# Editing a nanobody against a flavodoxin

A tryptophan stands out from a loop on the target, a flavodoxin from the PVC group of bacteria, with glycines, a cysteine and several aspartates nearby. The binder is a nanobody, and both chains are numbered sequentially, without antibody conventions. Every structure here, and every gain, loss or tie, is computed rather than measured.

Target sequence: MEKVHVVYGSTTGTTETIALRLANDFGTRAINIAGADVSAFDAEVLLLGSSTWGCGDLQDDWYGGLDLLGNLDLSGKKVAVFGCGDSVGFPDTFCDALAILADKAVERGAELIGRLPASAFPGVSSRCLQDGRLIGLALDELNEPGETDGRIATFEESVRKDAAL

Starting nanobody: QVQLVESGGGLVQAGGSLRLSCGASGTTLPIYGAGWYRQASGKQRELVASIASYGYTKYADSVKGRFTISRDNAKNTVYLQMNSLKPEDTAVYYCKAFFREGDVQFPYWGQGTQVTVSS

The predicted pose of the binder on its target:
């Protein structure tokens, strides 16, 4: 069983770019959920990434991935979530996909890790904010691309600490 | 000039049912994703139900088991079936739909349709 897997769904390539960077930084590979099977989730630490579309919906390929997760027992695994959204245009659903992935993983027994302070997005009222904190790495490449490097660094530090990496 | 046309609202007694429809006009593009929102007098607009491009649905806790969102791709129309209606469901209901062109999505709102549930 590998230590870390990065599993992503991407339509425009933005989330893919982030997934590849995370995979490189953790010394692993990025796995596209499109066409994946349950082996994509065969790691101790899972970084799950999706862009947010529509009314707070997962990237399209992740609906098959959600079915795969629904058949797994994730007890003993640690899960962190990441993804891109538009915090200015869609503040009420910004990065809701992260919450969908996190909720499913926790339902299946995983421990949610990699949470971040909420102050990064003060105008956002979406599901990516819970108990005064971000549930994972929420990125806005459209409106705040200059913040991405710092946000990734903080997320990786949080994940390494929470997963003892 | 894309317009969303809502229909099916009205006055209904508690325990009754209504079916809201939301059709797109002024475009040949298919609805990519859609949701129904409602706003009661003096309250914030809230998401009631949404449906993704591949049919995945989500519901507010207050309507789970009573409301069903669905779509008819051939008619480019989204529906909200509302059963077991309660006075608390009284609100203006709005359709929000997304259209996609390549890598860009654009949202549109309907004008709203009143639903009034009498006790």
């Amino acid at each position: 069983m590998e230590k870390v897997h990065v599993v992503y769904g991407s339509t425009t390539g933005t989330t893919e770019t982030i997934a590849l960077r995370l995979a490189n930084d953790f010394g692993t590979r990025a796995i596209n959920i499109a066409g994946a099977d349950v082996s994509a989730f065969d790691a101790e630490v899972l970084l799950l990434g999706s862009s947010t579309w529509g009314c707070g919906d997962l990237q399209d390929d992740w609906y098959g991935g959600l079915d795969l997760l629904g058949n797994l027992d994730l007890s003993g695994k640690k899960v962190a979530v990441f993804g891109c959204g538009d915090s200015v245009g869609f503040p009420d659903t910004f990065c809701d996909a992260l919450a969908i992935l996190a909720d499913k993983a926790v339902e299946r027994g995983a421990e949610l890790i990699g949470r971040l302070p909420a102050s990064a997005f003060p105008g956002v009222s979406s599901r990516c904010l819970q108990d005064g904190r971000l549930i994972g790495l929420a990125l806005d490449e459209l409106n705040e691309p200059g913040e991405t490097d710092g946000r990734i660094a903080t997320f990786e530090e949080s994940v390494r600490k929470d997963a003892a990496l | 000039q894309v317009q969303l046309v809502e229909s099916g609202g009205g006055l209904v007694q508690a325990g009754g049912s209504l079916r809201l429809s939301c059709g797109a006009s002024g475009t040949t593009l298919p609805i990519y994703g859609a949701g129904w929102y409602r706003q009661a007098s003096g309250k914030q607009r809230e998401l009631v139900a949404s449906i993704a491009s591949y049919g995945y649905t989500k519901y507010a806790d207050s309507v789970k088991g009573r409301f069903t969102i669905s779509r008819d791709n051939a008619k480019n129309t989204v529906y909200l079936q509302m059963n077991s209606l309660k006075p608390e469901d009284t609100a203006v209901y709005y359709c929000k739909a997304f259209f996609r062109e390549g890598d860009v999505q654009f949202p549109y709102w309907g004008q709203g349709t009143q639903v009034t549930v009498s006790s």

Each variant edits the reference, meaning the best design so far, and is compared with it.

## 1. F98W and D103L

In the binder's CDR3, Phe98 rests against the target's Gly54, Cys55 and Phe90, and Asp103 against its Thr12. Should a variant with F98W and D103L be considered a downgrade?

Yes, a predicted downgrade, with no reliable binding pose. Tryptophan may be too bulky here, or leucine may suit the polar threonine poorly, but the two effects cannot be separated.

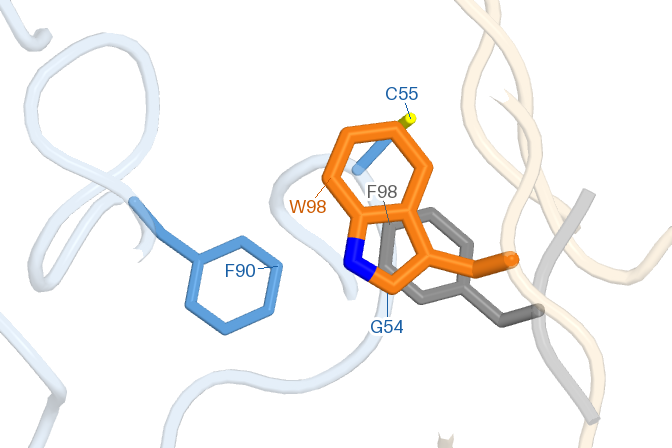
F98W beside the target's Gly54, Cys55 and Phe90, with the old side chain gray, the new one orange and target residues blue. Throughout, dashed lines are the polar contacts of just the one model drawn; the description keeps to bonds found in a majority of the models.

## 2. K58I

Lys58 in CDR2 hydrogen-bonds to the backbone of the target's Cys55 and Gly56 and forms a salt bridge with its Asp57. What does K58I do to binding?

It impairs predicted binding, and the complex cannot be placed with confidence. A branched, greasy side chain may be unwelcome beside these polar groups, quite apart from any bonds lost.

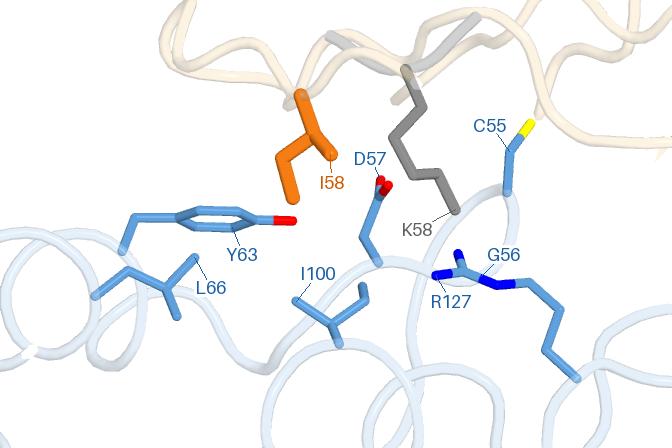
K58I with target residues including Cys55, Gly56, Asp57 and Arg127.

## 3. Y54R

Tyr54 in CDR2 lies against the target's Asp60. Could Y54R cost the binder some of its grip?

No, the modelled grip tightens greatly. Arginine keeps the contact with Asp60 and adds a salt bridge to the target's Asp61, so its positive charge probably suits this acidic helix better than a neutral ring does. This variant becomes the reference.

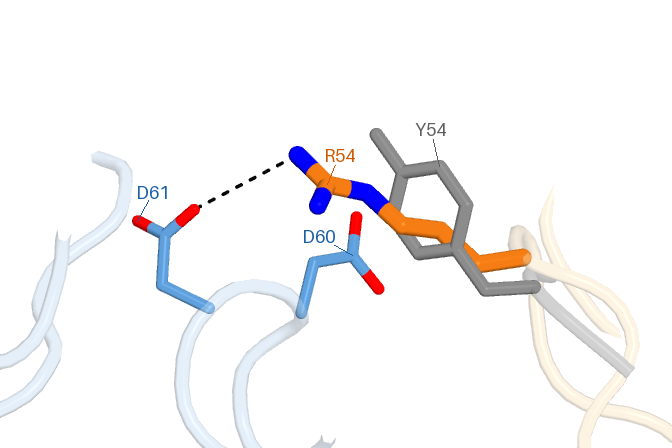
Y54R with the target's Asp60 and Asp61.

## 4. S53T

Ser53 in CDR2 hydrogen-bonds to the target's Asp60. For someone ordering a variant, is S53T a better or worse choice than the reference?

Neither; predicted binding is about the same. Threonine only grazes Asp60, which suggests that serine's hydrogen bond contributes little. The edit is not kept.

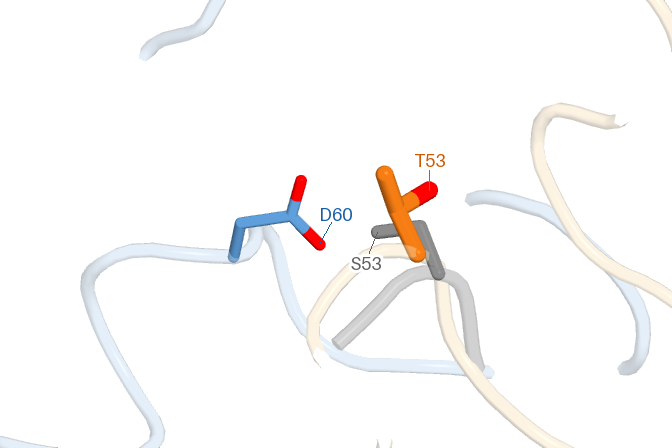
S53T with the target's Asp60.

## 5. A34V

Ala34 in CDR1 makes only glancing contact with the target's Cys55. Does A34V count as a downgrade?

No, it is computed to be a lateral move. Valine is just as marginal to the interface, so its extra carbons apparently find nothing useful to touch. Alanine stays.

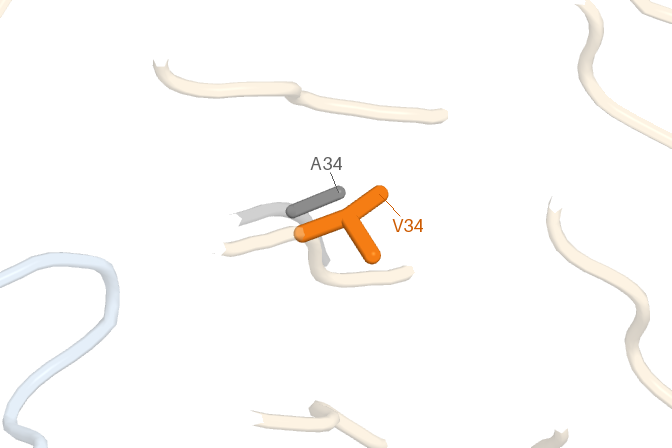
A34V, with no target residue near enough to be drawn.

## 6. S53N and D103S

The binder's Ser53 bonds to the target's Asp60, while its Asp103 touches the target's Thr12. How do S53N and D103S together affect binding?

They improve predicted binding. Asn53 retains the hydrogen bond and also nestles against Asp60, while Ser103 still touches Thr12. Either the added contact or the removal of a negative charge near an acidic target could be responsible. Both edits enter the reference.

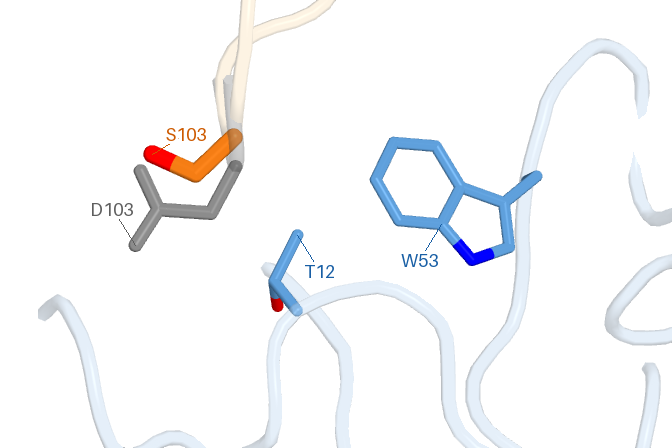
D103S with the target's Thr12 and Trp53.

## 7. N53S and Q105E

The binder's Asn53 touches and bonds to the target's Asp60. Gln105 in CDR3 leans on the target's Trp53 and hydrogen-bonds to its Gly54 backbone. Could N53S with Q105E loosen the grip?

Yes, the predicted grip loosens sharply. Ser53 keeps only the hydrogen bond, and Glu105 makes the same contacts as glutamine, so contacts alone hardly explain the drop. Since serine served in earlier references, the new negative charge is the likelier cause, though it is not tested alone.

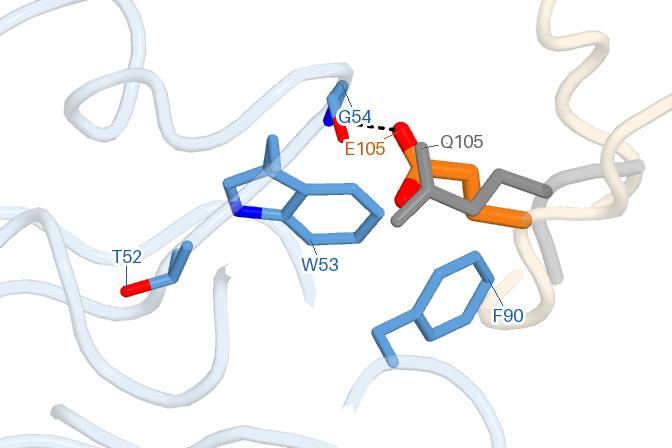
Q105E with the target's Thr52, Trp53, Gly54 and Phe90.

## 8. Y32E

Tyr32 in CDR1 packs against the target's Trp53 and hydrogen-bonds to its Asp60. Would a Y32E variant bind better or worse?

Worse; expected binding drops. Glutamate holds no lasting contact with the target, probably because it offers the tryptophan no ring and is repelled by the aspartate.

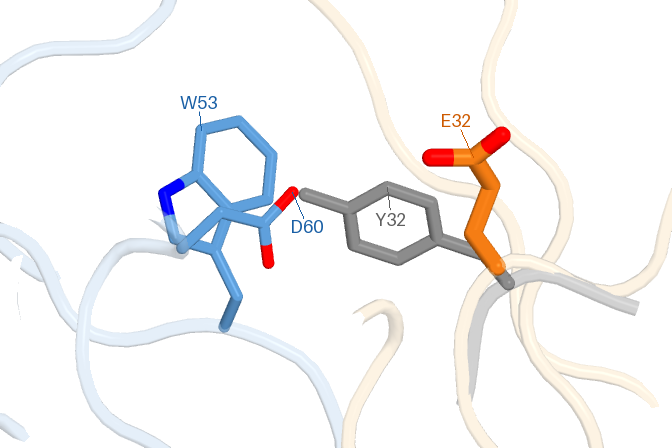
Y32E with the target's Trp53 and Asp60.

## 9. G35E and S50G

Gly35 in CDR1 brushes the target's Cys55, and Ser50 in CDR2 rests against it. Is G35E with S50G a step down from the reference?

Yes, a large predicted downgrade, leaving no dependable pose. Glutamate may crowd the target's loop, and glycine may remove support for it or make the binder floppier. Neither edit can be singled out.

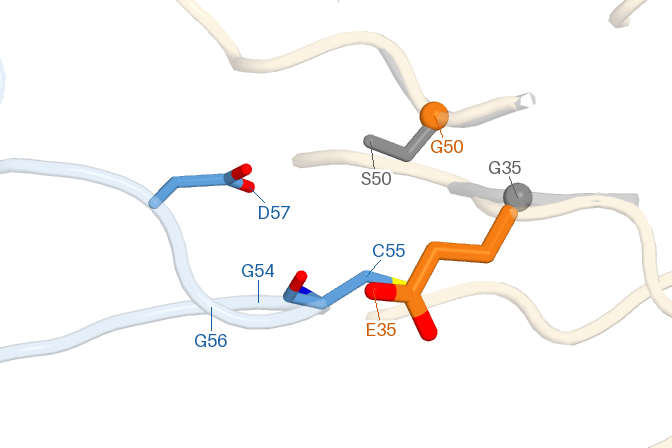
G35E and S50G laid onto the reference pose, with the target's Gly54, Cys55, Gly56 and Asp57.

## 10. K58S

The binder's Lys58 engages the target's Asp57 and the backbone of its Cys55 and Gly56. What happens to binding with K58S?

Essentially nothing, by prediction, although serine makes no persistent target contact. Lysine's bonds therefore seem dispensable in this reference, and the earlier loss with isoleucine may reflect that residue's shape or greasiness. Lysine stays.

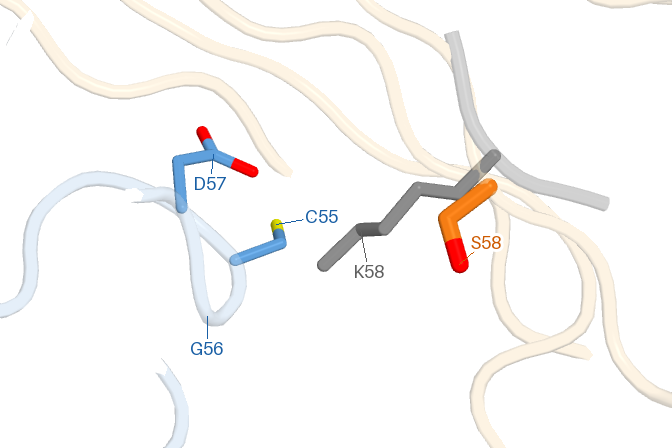
K58S with the target's Cys55, Gly56 and Asp57.

## 11. P107Q

Pro107 in CDR3 sits against the target's Phe90. Might P107Q weaken the binder's hold?

No, the modelled hold stays about as before. Gln107 still touches Phe90 and adds a hydrogen bond to the target's Gly89 backbone. The binder's Gln105 also reaches Phe90, but its Tyr32 loses the bond to the target's Asp60. These changes may be minor or may cancel, and proline stays.

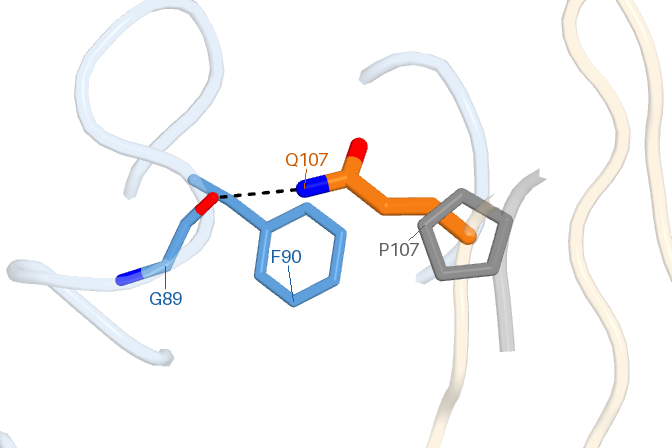
P107Q with the target's Gly89 and Phe90.

## 12. Y56W and Q105G

Tyr56 in CDR2 packs against the target's Tyr63 and Leu66, while the binder's Gln105 meets the target's Trp53 and Gly54 backbone. Is Y56W with Q105G a better or worse variant to order?

Much worse in predicted binding, and no trustworthy pose emerges. Glycine cannot supply glutamine's side-chain contacts, and tryptophan may fit poorly against the helix. Either or both could matter.

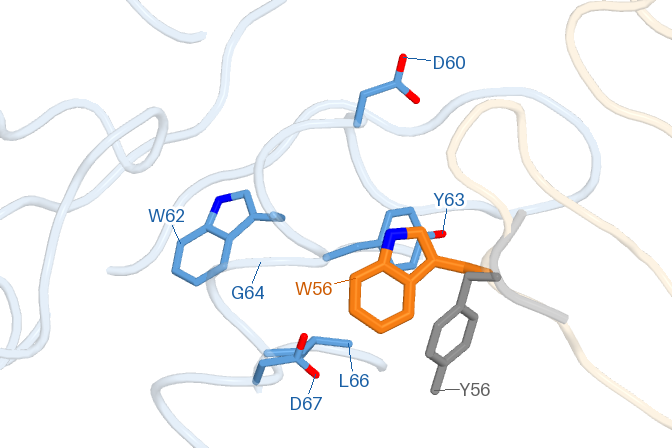
Y56W laid onto the reference pose, with target residues including Trp62, Tyr63 and Leu66.

## 13. G35N

The binder's Gly35 just skims the target's Cys55. Should G35N be considered a downgrade?

Yes, a severe one by prediction, and the pose is uncertain. This edit stands alone, so glycine itself appears important. A larger residue may obstruct the target's loop or disturb the nanobody's own packing, which would also fit the G35E result.

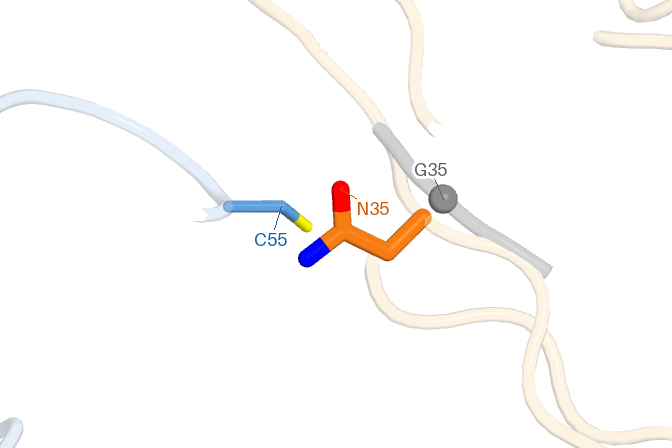
G35N laid onto the reference pose, with the target's Cys55.

## 14. Y56F and F98M

The binder's Tyr56 contacts the target's Tyr63 and Leu66, and its Phe98 contacts the target's Gly54, Cys55 and Phe90. What do Y56F and F98M do to binding?

They impair predicted binding, and the pose shifts. Phe56 now meets Tyr63 and the target's Ile100, while Met98 keeps Gly54 and Phe90 but loses Cys55. The binder's Tyr32 gains contact with Gly54, and its Tyr37 and Leu47 reach the target's Asp92.

Meanwhile CDR2 gives ground: Ala52 leaves Tyr63, Asn53 loses its bond to the target's Asp60, and Arg54 stops packing there. That may explain the decline, though which edit drives it is unclear.

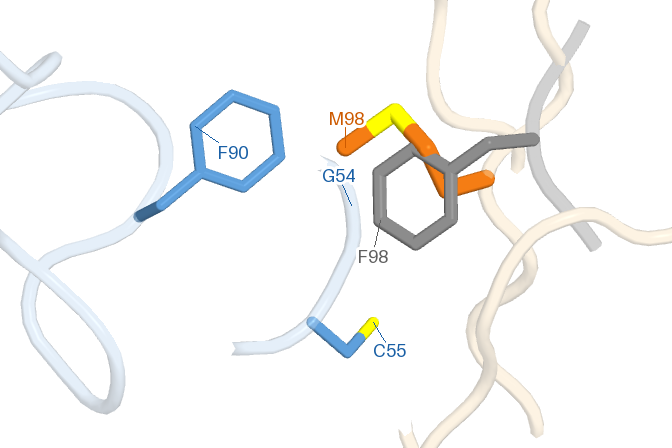
F98M with the target's Gly54, Cys55 and Phe90.

## 15. F98A

The ring of the binder's Phe98 lies against the target's Gly54, Cys55 and Phe90. Could F98A cost the binder some grip?

No, the predicted grip tightens. Alanine still touches Gly54 and Phe90, and the binder's Lys96 now packs against Cys55 and Phe90. Its framework residue Tyr37 gains a hydrogen bond to the target's Asp92, while its Tyr32 loses the one to Asp60. Removing bulk probably lets neighbouring residues settle closer, which is consistent with the paired tryptophan and methionine variants. The edit is kept.

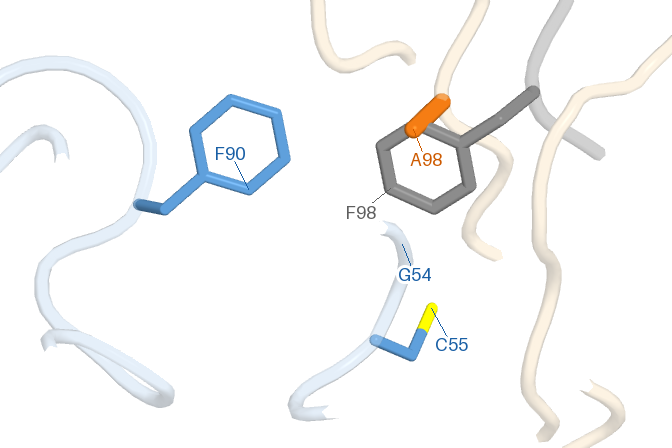
F98A with the target's Gly54, Cys55 and Phe90.

## What this target wants

The best design carries S53N, Y54R, F98A and D103S. It is predicted to bind far better than the start, with a confidently modelled interface.

Final nanobody: QVQLVESGGGLVQAGGSLRLSCGASGTTLPIYGAGWYRQASGKQRELVASIANRGYTKYADSVKGRFTISRDNAKNTVYLQMNSLKPEDTAVYYCKAAFREGSVQFPYWGQGTQVTVSS

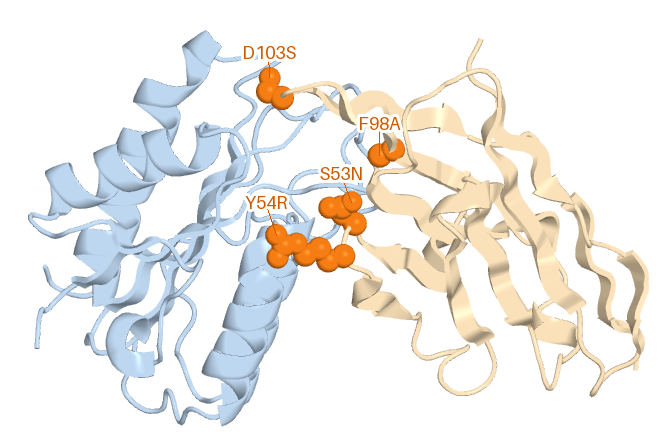
The final complex, with the target pale blue, the binder pale orange and side chains that differ from the start as orange spheres.

The predictions favor positive and polar side chains facing the target's aspartates. Arginine at binder position 54 gives the largest gain and ultimately forms salt bridges with Asp60 and Asp61, while the binder's Asn53 bonds to Asp60. The target's Asp92 pairs with the binder's Tyr37 and Lys96. Lysine or serine serves at binder position 58.

The target's aromatic residues are well covered in the favored model. Its Trp53 meets the binder's Tyr32, Arg100 and Gln105, its Tyr63 meets Ala52 and Tyr56, and its Phe90 meets Lys96, Ala98, Gln105 and Pro107. Near the target's Gly54 and Cys55, the predictions favor small binder residues, with glycine at 35 and alanine at 98.

They disfavor enlarging binder position 35, isoleucine at 58 and glutamate at 32. Every variant that adds a glutamate fares worse, so new negative charge looks risky, although at 35 and 105 that evidence comes from paired edits.